The target is the pyrin domain of mouse Pyrin and HIN domain-containing protein 1. Its binding site spans helices and neighbouring loops, with a hydrophobic patch bordered by polar and charged residues.

Target sequence: MVNEYKRIVLLTGLMGINDHDFRMVKSLLSKELKLNRMQDQYDRVKIADLMEDKFPKDAGVDQLIKLYKQIPGLGDIANKLKNEKAK

The starting design, a 90-residue minibinder, meets this site with its second and third helices: SKYSKKDLKVLKKEARRVLKAGVKEVKRMAEALGANEQSIQEVRDLNGHIEYQLKRIGKMSPERFVKEVEANKKFIKLMGKHIVDNLLDQ

In silico complex, binder last:
């Protein structure tokens, strides 16, 4: 069963963006998640798993909101993440 | 719109030049700091992202297009700082 964190981060956040934006997200998270040069092997499911391990409770949702406000074109998804977190 | 079709073509050409020059500057900074495999890949990914952004914003009104170009200039600086900071921390 998908927990609330996994639903918001994976289904709304990571699956809601295209591959160009996803590569930027992986780059911006690479140090925190210890992603090496093999970033192409880290798909959205794996990144969500790593974020669940790294960011306790809903902190991973806050991290995505912050990043998506900085990536041009992702403001609407950042708002969607914020709204889903508040429920 | 106050922009003619000819004005829009010039605006798009200039935006491409400015944004690609920004990516090239990030590449040169990473190279000067002893770029590793990860930073090289991140610069390539940034370049591909800027090509995507130019296509995405190319359909917008000229007024929105200009704002999105400025947002992309800020984003390139942010990614450049990220890449440089990671190289300095190794």
């Amino acid at each position: 069963m998908v927990n609330e964190y996994k639903r918001i981060v994976l289904l709304t956040g990571l699956m809601g963006i295209n591959d160009h934006d996803f590569r930027m997200v992986k780059s911006l998270l690479s140090k925190e998640l210890k992603l090496n040069r093999m970033q192409d092997q880290y798909d959205r499911v794996k990144i969500a798993d790593l974020m669940e391990d790294k960011f306790p409770k809903d902190a991973g949702v806050d991290q995505l909101i912050k990043l998506y406000k900085q990536i041009p074109g992702l403001g609407d998804i950042a708002n969607k993440l914020k709204n889903e977190k508040a429920k | 719109s106050k922009y003619s079709k000819k004005d829009l073509k010039v605006l798009k050409k200039e935006a491409r030049r400015v944004l690609k020059a920004g990516v090239k500057e990030v590449k040169r900074m990473a190279e000067a700091l002893g770029a590793n495999e990860q930073s090289i890949q991140e610069v390539r990914d940034l370049n591909g992202h800027i090509e995507y952004q130019l296509k995405r914003i190319g359909k917008m009104s000229p007024e929105r297009f200009v704002k999105e170009v400025e947002a992309n200039k800020k984003f390139i600086k942010l990614m450049g700082k990220h890449i440089v900071d990671n190289l300095l921390d190794q």

All structures and binding effects here, however plausible, are predictions and have not been measured. Each variant is made from, and compared with, the working design, meaning the best so far.

## Variant 1

Binder Lys2, in a loop, makes no steady target contact, and Gly48 only grazes target His20. What consequence do Lys2Leu and Gly48Glu together have for binding?

Prediction: Essentially none. Leu2 stays off the target and Glu48 still only grazes it, while binder Glu37 loses its salt bridge to target Arg37. Neither change is kept.

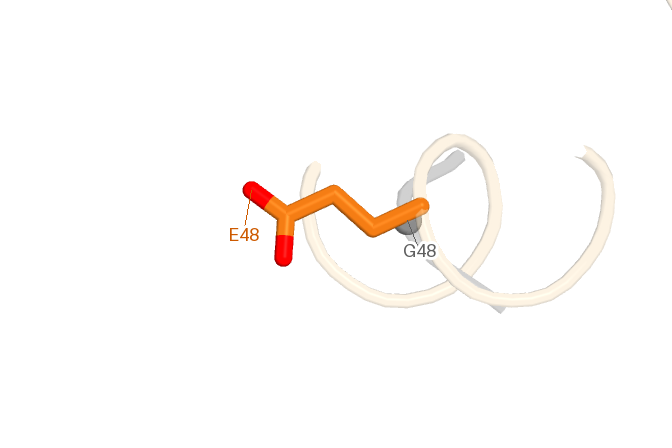
Gly48Glu, with the old side chain gray and the new one orange; target residues, otherwise blue, are too distant to appear. Each close-up shows one of several predicted models, with close polar atoms joined by dashes; a bond that most other predictions lack is treated as absent in the text.

## Variant 2

Binder His82, in helix 3, rests against target Ser27 and Leu28 and hydrogen-bonds to the serine's backbone. Which word describes the effect of His82Asn?

Prediction: Improvement. Asn82 keeps the backbone bond and the Leu28 contact, and adds a hydrogen bond to the Ser27 side chain. The compact amide may suit this polar spot, though the bond need not explain the gain. His82Asn is carried forward.

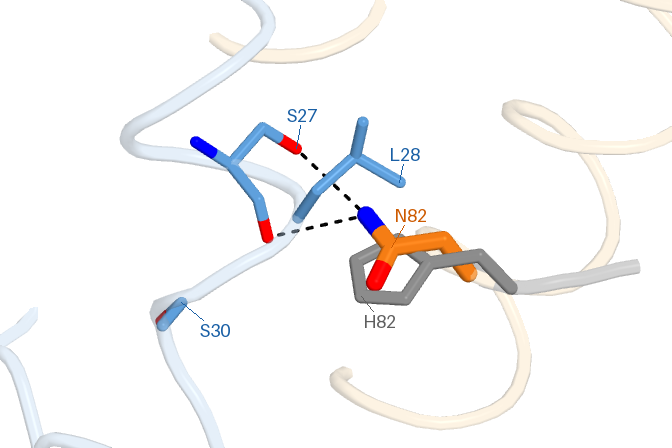
His82Asn beside target Ser27, Leu28 and Ser30.

## Variant 3

Binder Met29, in helix 1, has no lasting contact with the target. Is Met29Leu a gain, a loss or neutral?

Prediction: Loss. Leu29 is also off the interface, but binder Glu42 stops packing against target Ser27. The branched side chain may shift how the binder's helices fit together. Met29 stays.

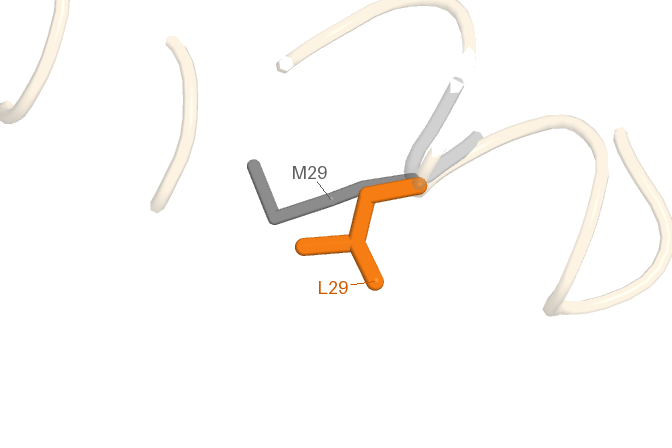
Met29Leu, with no target residue nearby.

## Variant 4

Binder His49, in helix 2, touches target His20 and Met24 and hydrogen-bonds to Asp21. What does His49Tyr do to binding?

Prediction: Binding is about unchanged. Tyr49 keeps both packing contacts, reaches target Ile71 and trades the Asp21 bond for one to the backbone of target Pro72. Binder Asp89 loses its salt bridge to target Lys31, so gains and losses may cancel. The change is dropped.

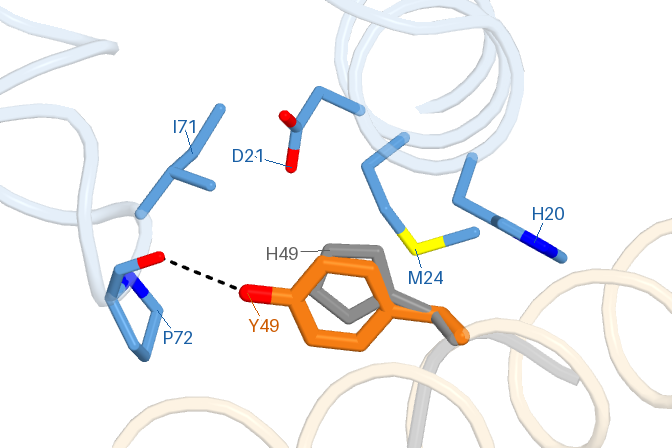
His49Tyr among target His20, Asp21, Met24, Ile71 and Pro72.

## Variant 5

Binder Val18, in helix 1, lies off the interface, while His49 meets target His20, Asp21 and Met24. Which word describes Val18Glu combined with His49Phe?

Prediction: Improvement. Phe49 gives up the Asp21 bond and nestles against target His20, Met24, Ile71 and Pro72, while Glu18 makes no steady contact. A nonpolar ring plausibly suits this largely hydrophobic patch, but this variant cannot separate the two changes. Both enter the working design.

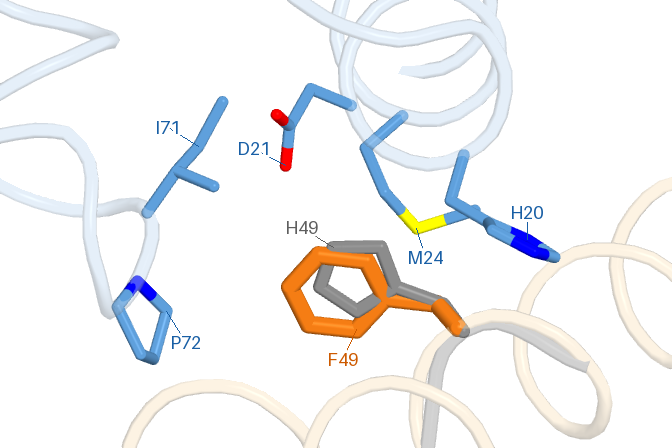
His49Phe among target His20, Asp21, Met24, Ile71 and Pro72.

## Variant 6

Binder Glu18 is away from the target, and Asn82 engages target Ser27 and Leu28. Is Glu18Val with Asn82His a gain, a loss or neutral?

Prediction: A slight loss. Val18 stays off the interface and His82 makes both Ser27 hydrogen bonds, but binder Leu78 loses touch with target Leu28. Either change could be responsible, and neither is kept.

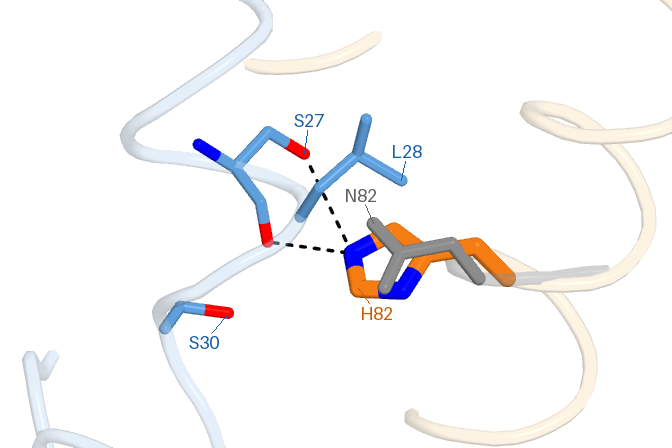
Asn82His beside target Ser27, Leu28 and Ser30.

## Variant 7

Binder Glu37, in helix 2, lies against target Arg37. What consequence does Glu37Lys have?

Prediction: Little or none. Lys37 touches target Met38 instead, while binder Glu42 and Asp45 form salt bridges with target Arg37, perhaps compensating for the reversed charge. Glu37 stays.

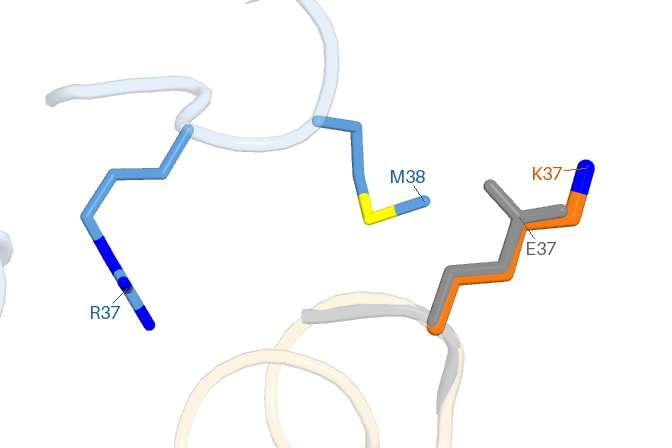
Glu37Lys near target Arg37 and Met38.

## Variant 8

Binder Glu42, in helix 2, packs against target Ser27 and hydrogen-bonds to it. What follows from Glu42Ile?

Prediction: Decline. Ile42 still touches the serine but cannot hydrogen-bond to it, and binder Gln38 loses its bond to target Ser30. Despite new polar contacts elsewhere, the serine seems to need a polar partner here. Glu42 stays.

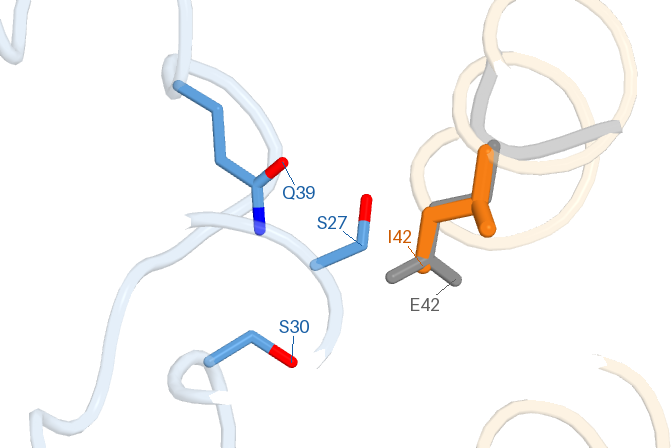
Glu42Ile near target Ser27, Ser30 and Gln39.

## Variant 9

Binder Gly58, in helix 2, has no steady target contact, while Asn82 meets target Ser27 and Leu28. Is Gly58Ala with Asn82His a gain, a loss or neutral?

Prediction: Neutral. Ala58 remains off the interface and His82 preserves the Ser27 hydrogen bonds, which may be why little changes. The working design stands.

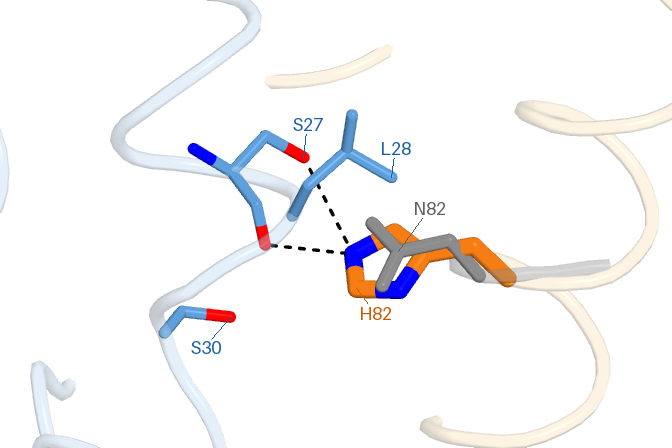
Asn82His with target Ser27, Leu28 and Ser30.

## Variant 10

Binder Leu78, in helix 3, sits against target Leu28 and Gln70. How does Leu78Ser affect binding?

Prediction: Binding is expected to weaken. Ser78 hydrogen-bonds to Gln70, but both it and binder Asn82 lose contact with target Leu28. The new bond apparently cannot replace hydrophobic cover for that leucine. Leu78 stays.

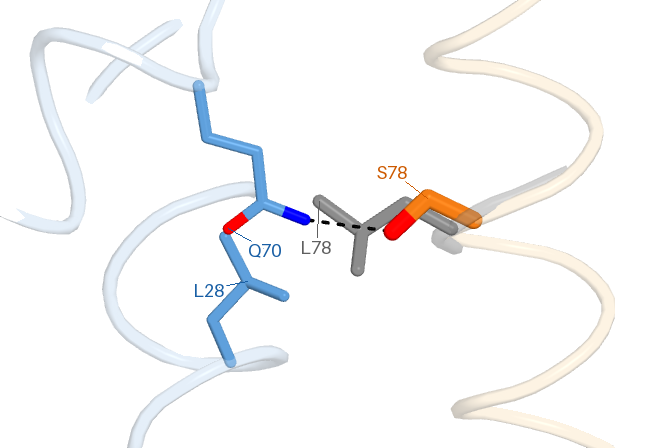
Leu78Ser beside target Leu28 and Gln70.

## Variant 11

Binder Phe49 contacts target His20, Met24, Ile71 and Pro72. How is the effect of Phe49His best summed up?

Prediction: A large decline. His49 touches Met24 and Pro72 and bonds to His20 through its own backbone, but no longer reaches Ile71. Binder Gln38 and Tyr52 also lose hydrogen bonds to target Ser30 and Asn18, respectively. With Glu18 unchanged, this isolates the value of Phe49, probably as a nonpolar ring filling the patch. Phe49 stays.

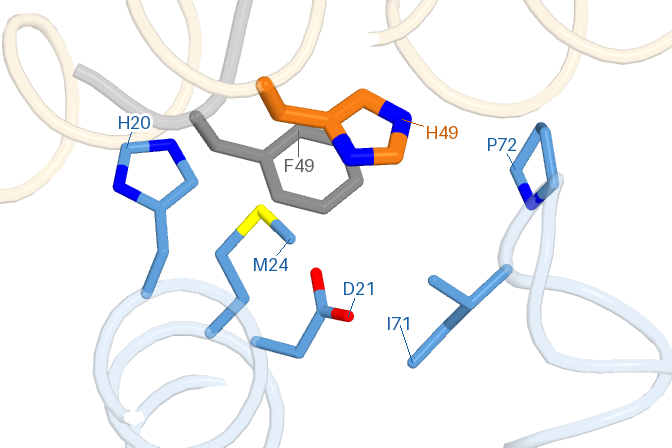
Phe49His among target His20, Asp21, Met24, Ile71 and Pro72.

## Variant 12

Binder Asn82 hydrogen-bonds to target Ser27 and touches Leu28. Is Asn82His alone a gain, a loss or neutral?

Prediction: Neutral. His82 makes the same hydrogen bonds, which may explain why asparagine's earlier advantage is absent in this background. It also hints that the slight loss in variant 6 involves Glu18Val. Asn82 stays.

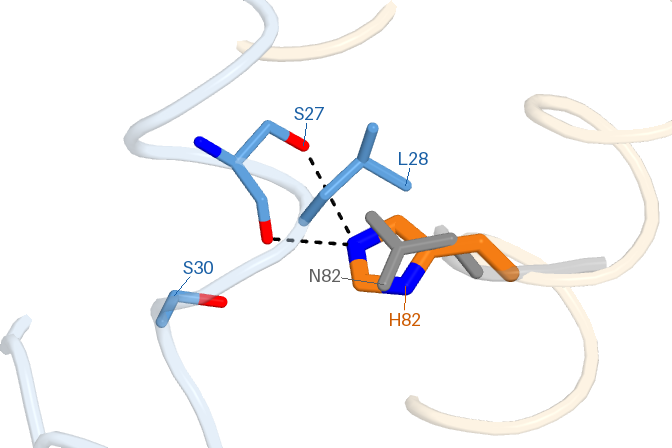
Asn82His next to target Ser27, Leu28 and Ser30.

## Variant 13

Binder Ile40, in helix 2, makes no lasting target contact. What consequence does Ile40Asp have?

Prediction: Modelled binding becomes slightly stronger. Binder Asp40 is also off the interface, so the contacts do not explain the gain. Ile40Asp is carried forward.

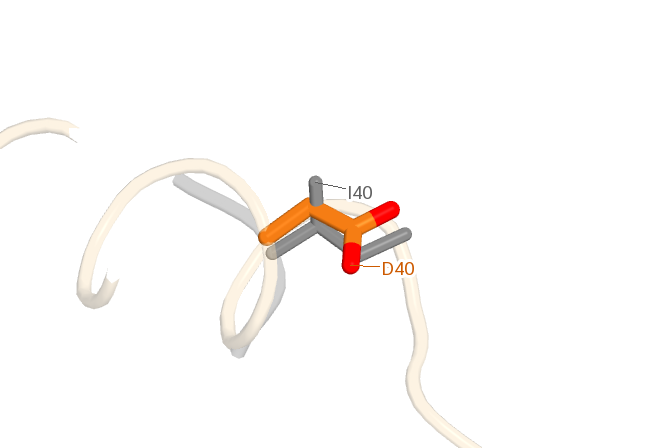
Ile40Asp, with no target residue nearby.

## Variant 14

Binder Asp40 is clear of the target, while Asn82 meets target Ser27 and Leu28. What effect does Asp40Glu with Asn82His have?

Prediction: None. Glu40 keeps the negative charge without engaging the target, and His82 keeps the Ser27 bonds, so both swaps appear conservative. Neither is adopted.

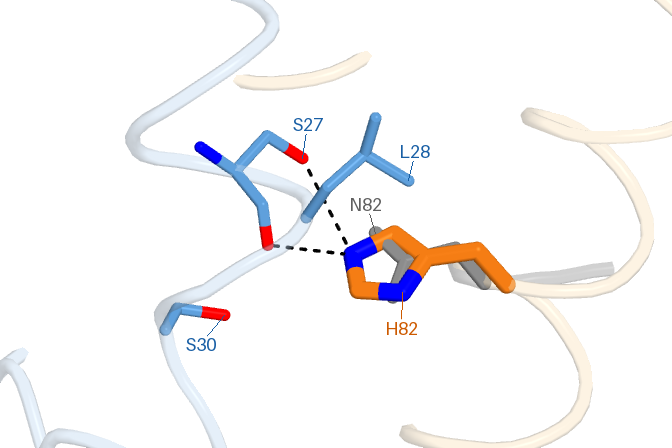
Asn82His near target Ser27, Leu28 and Ser30.

## Variant 15

Binder Ala71, in helix 3, touches target Pro72. Is Ala71Met a gain, a loss or neutral?

Prediction: Neutral. Met71 touches the same proline and finds no further partner, so its extra length seems to add little. Elsewhere, binder Gln90 gains a hydrogen bond to target Arg37. Ala71 stays.

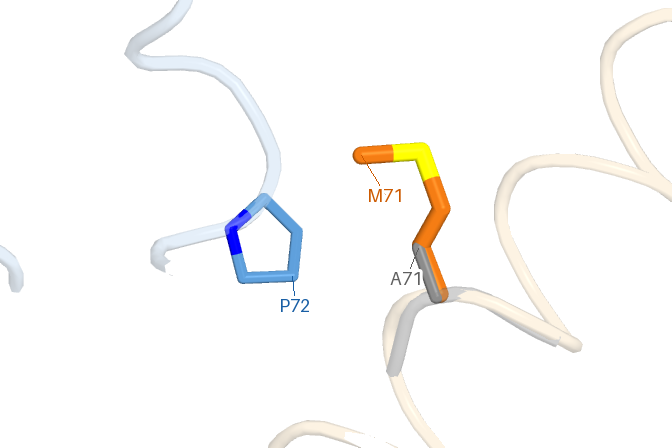
Ala71Met beside target Pro72.

## Variant 16

Binder Gln38, in helix 2, hydrogen-bonds to target Ser30 and Arg37 and lies against Arg37 and Met38. What does Gln38Tyr do to binding?

Prediction: Binding stays about the same. Tyr38 keeps the Ser30 bond and the Arg37 packing, and trades the other contacts for bonding and packing with target Gln39, apparently an even exchange. Gln38 stays.

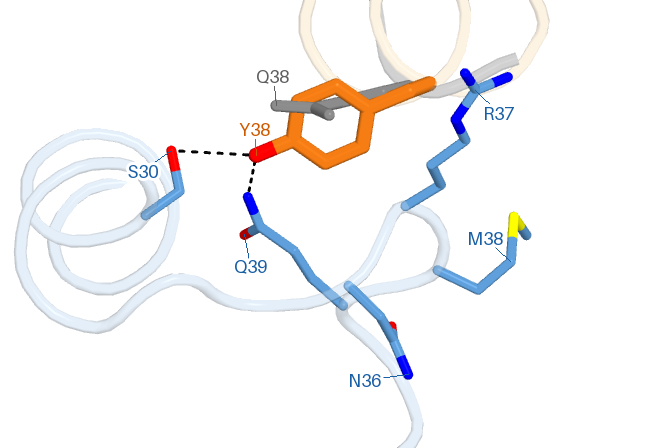
Gln38Tyr among target Ser30, Asn36, Arg37, Met38 and Gln39.

## What this target wants

The best design carries Val18Glu, Ile40Asp, His49Phe and His82Asn. It has a confidently modelled interface and is predicted to bind far better than the start.

Final sequence: SKYSKKDLKVLKKEARRELKAGVKEVKRMAEALGANEQSDQEVRDLNGFIEYQLKRIGKMSPERFVKEVEANKKFIKLMGKNIVDNLLDQ

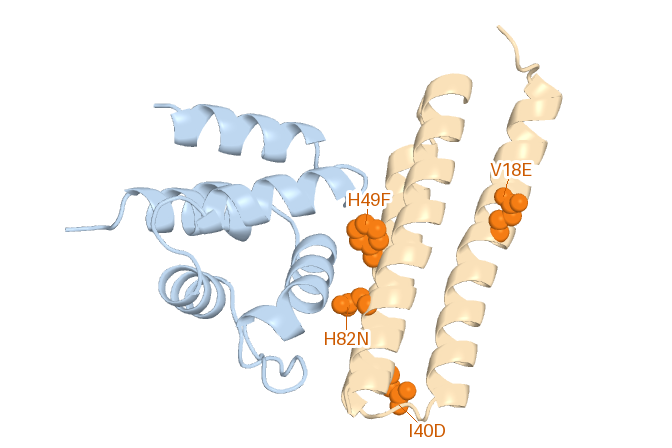
The final complex, with the target pale blue, the binder pale orange and side chains that differ from the start as orange spheres.

The predictions favor a hydrophobic centre: binder Phe49 against target His20, Met24, Ile71 and Pro72, and binder Leu78 over target Leu28. Binder Phe75 and Met79 complete this surface, though neither is varied.

Around it, they favor hydrogen-bonding partners for target Ser27: binder Glu42, and Asn82 or, once Glu18 and Phe49 are present, His82. Glutamine or tyrosine at binder position 38 serves target Ser30. Binder Tyr52, Gln53 and Asp89 supply untested polar links to target Asn18, the Pro72 backbone and Lys31, respectively. Off the interface, an acidic residue at binder position 40, and possibly 18, helps slightly.

The predictions argue against histidine at binder position 49, serine at 78, isoleucine at 42 and leucine at 29. Tyrosine at 49 does no better than histidine, and extra bulk at 71 brings no predicted benefit.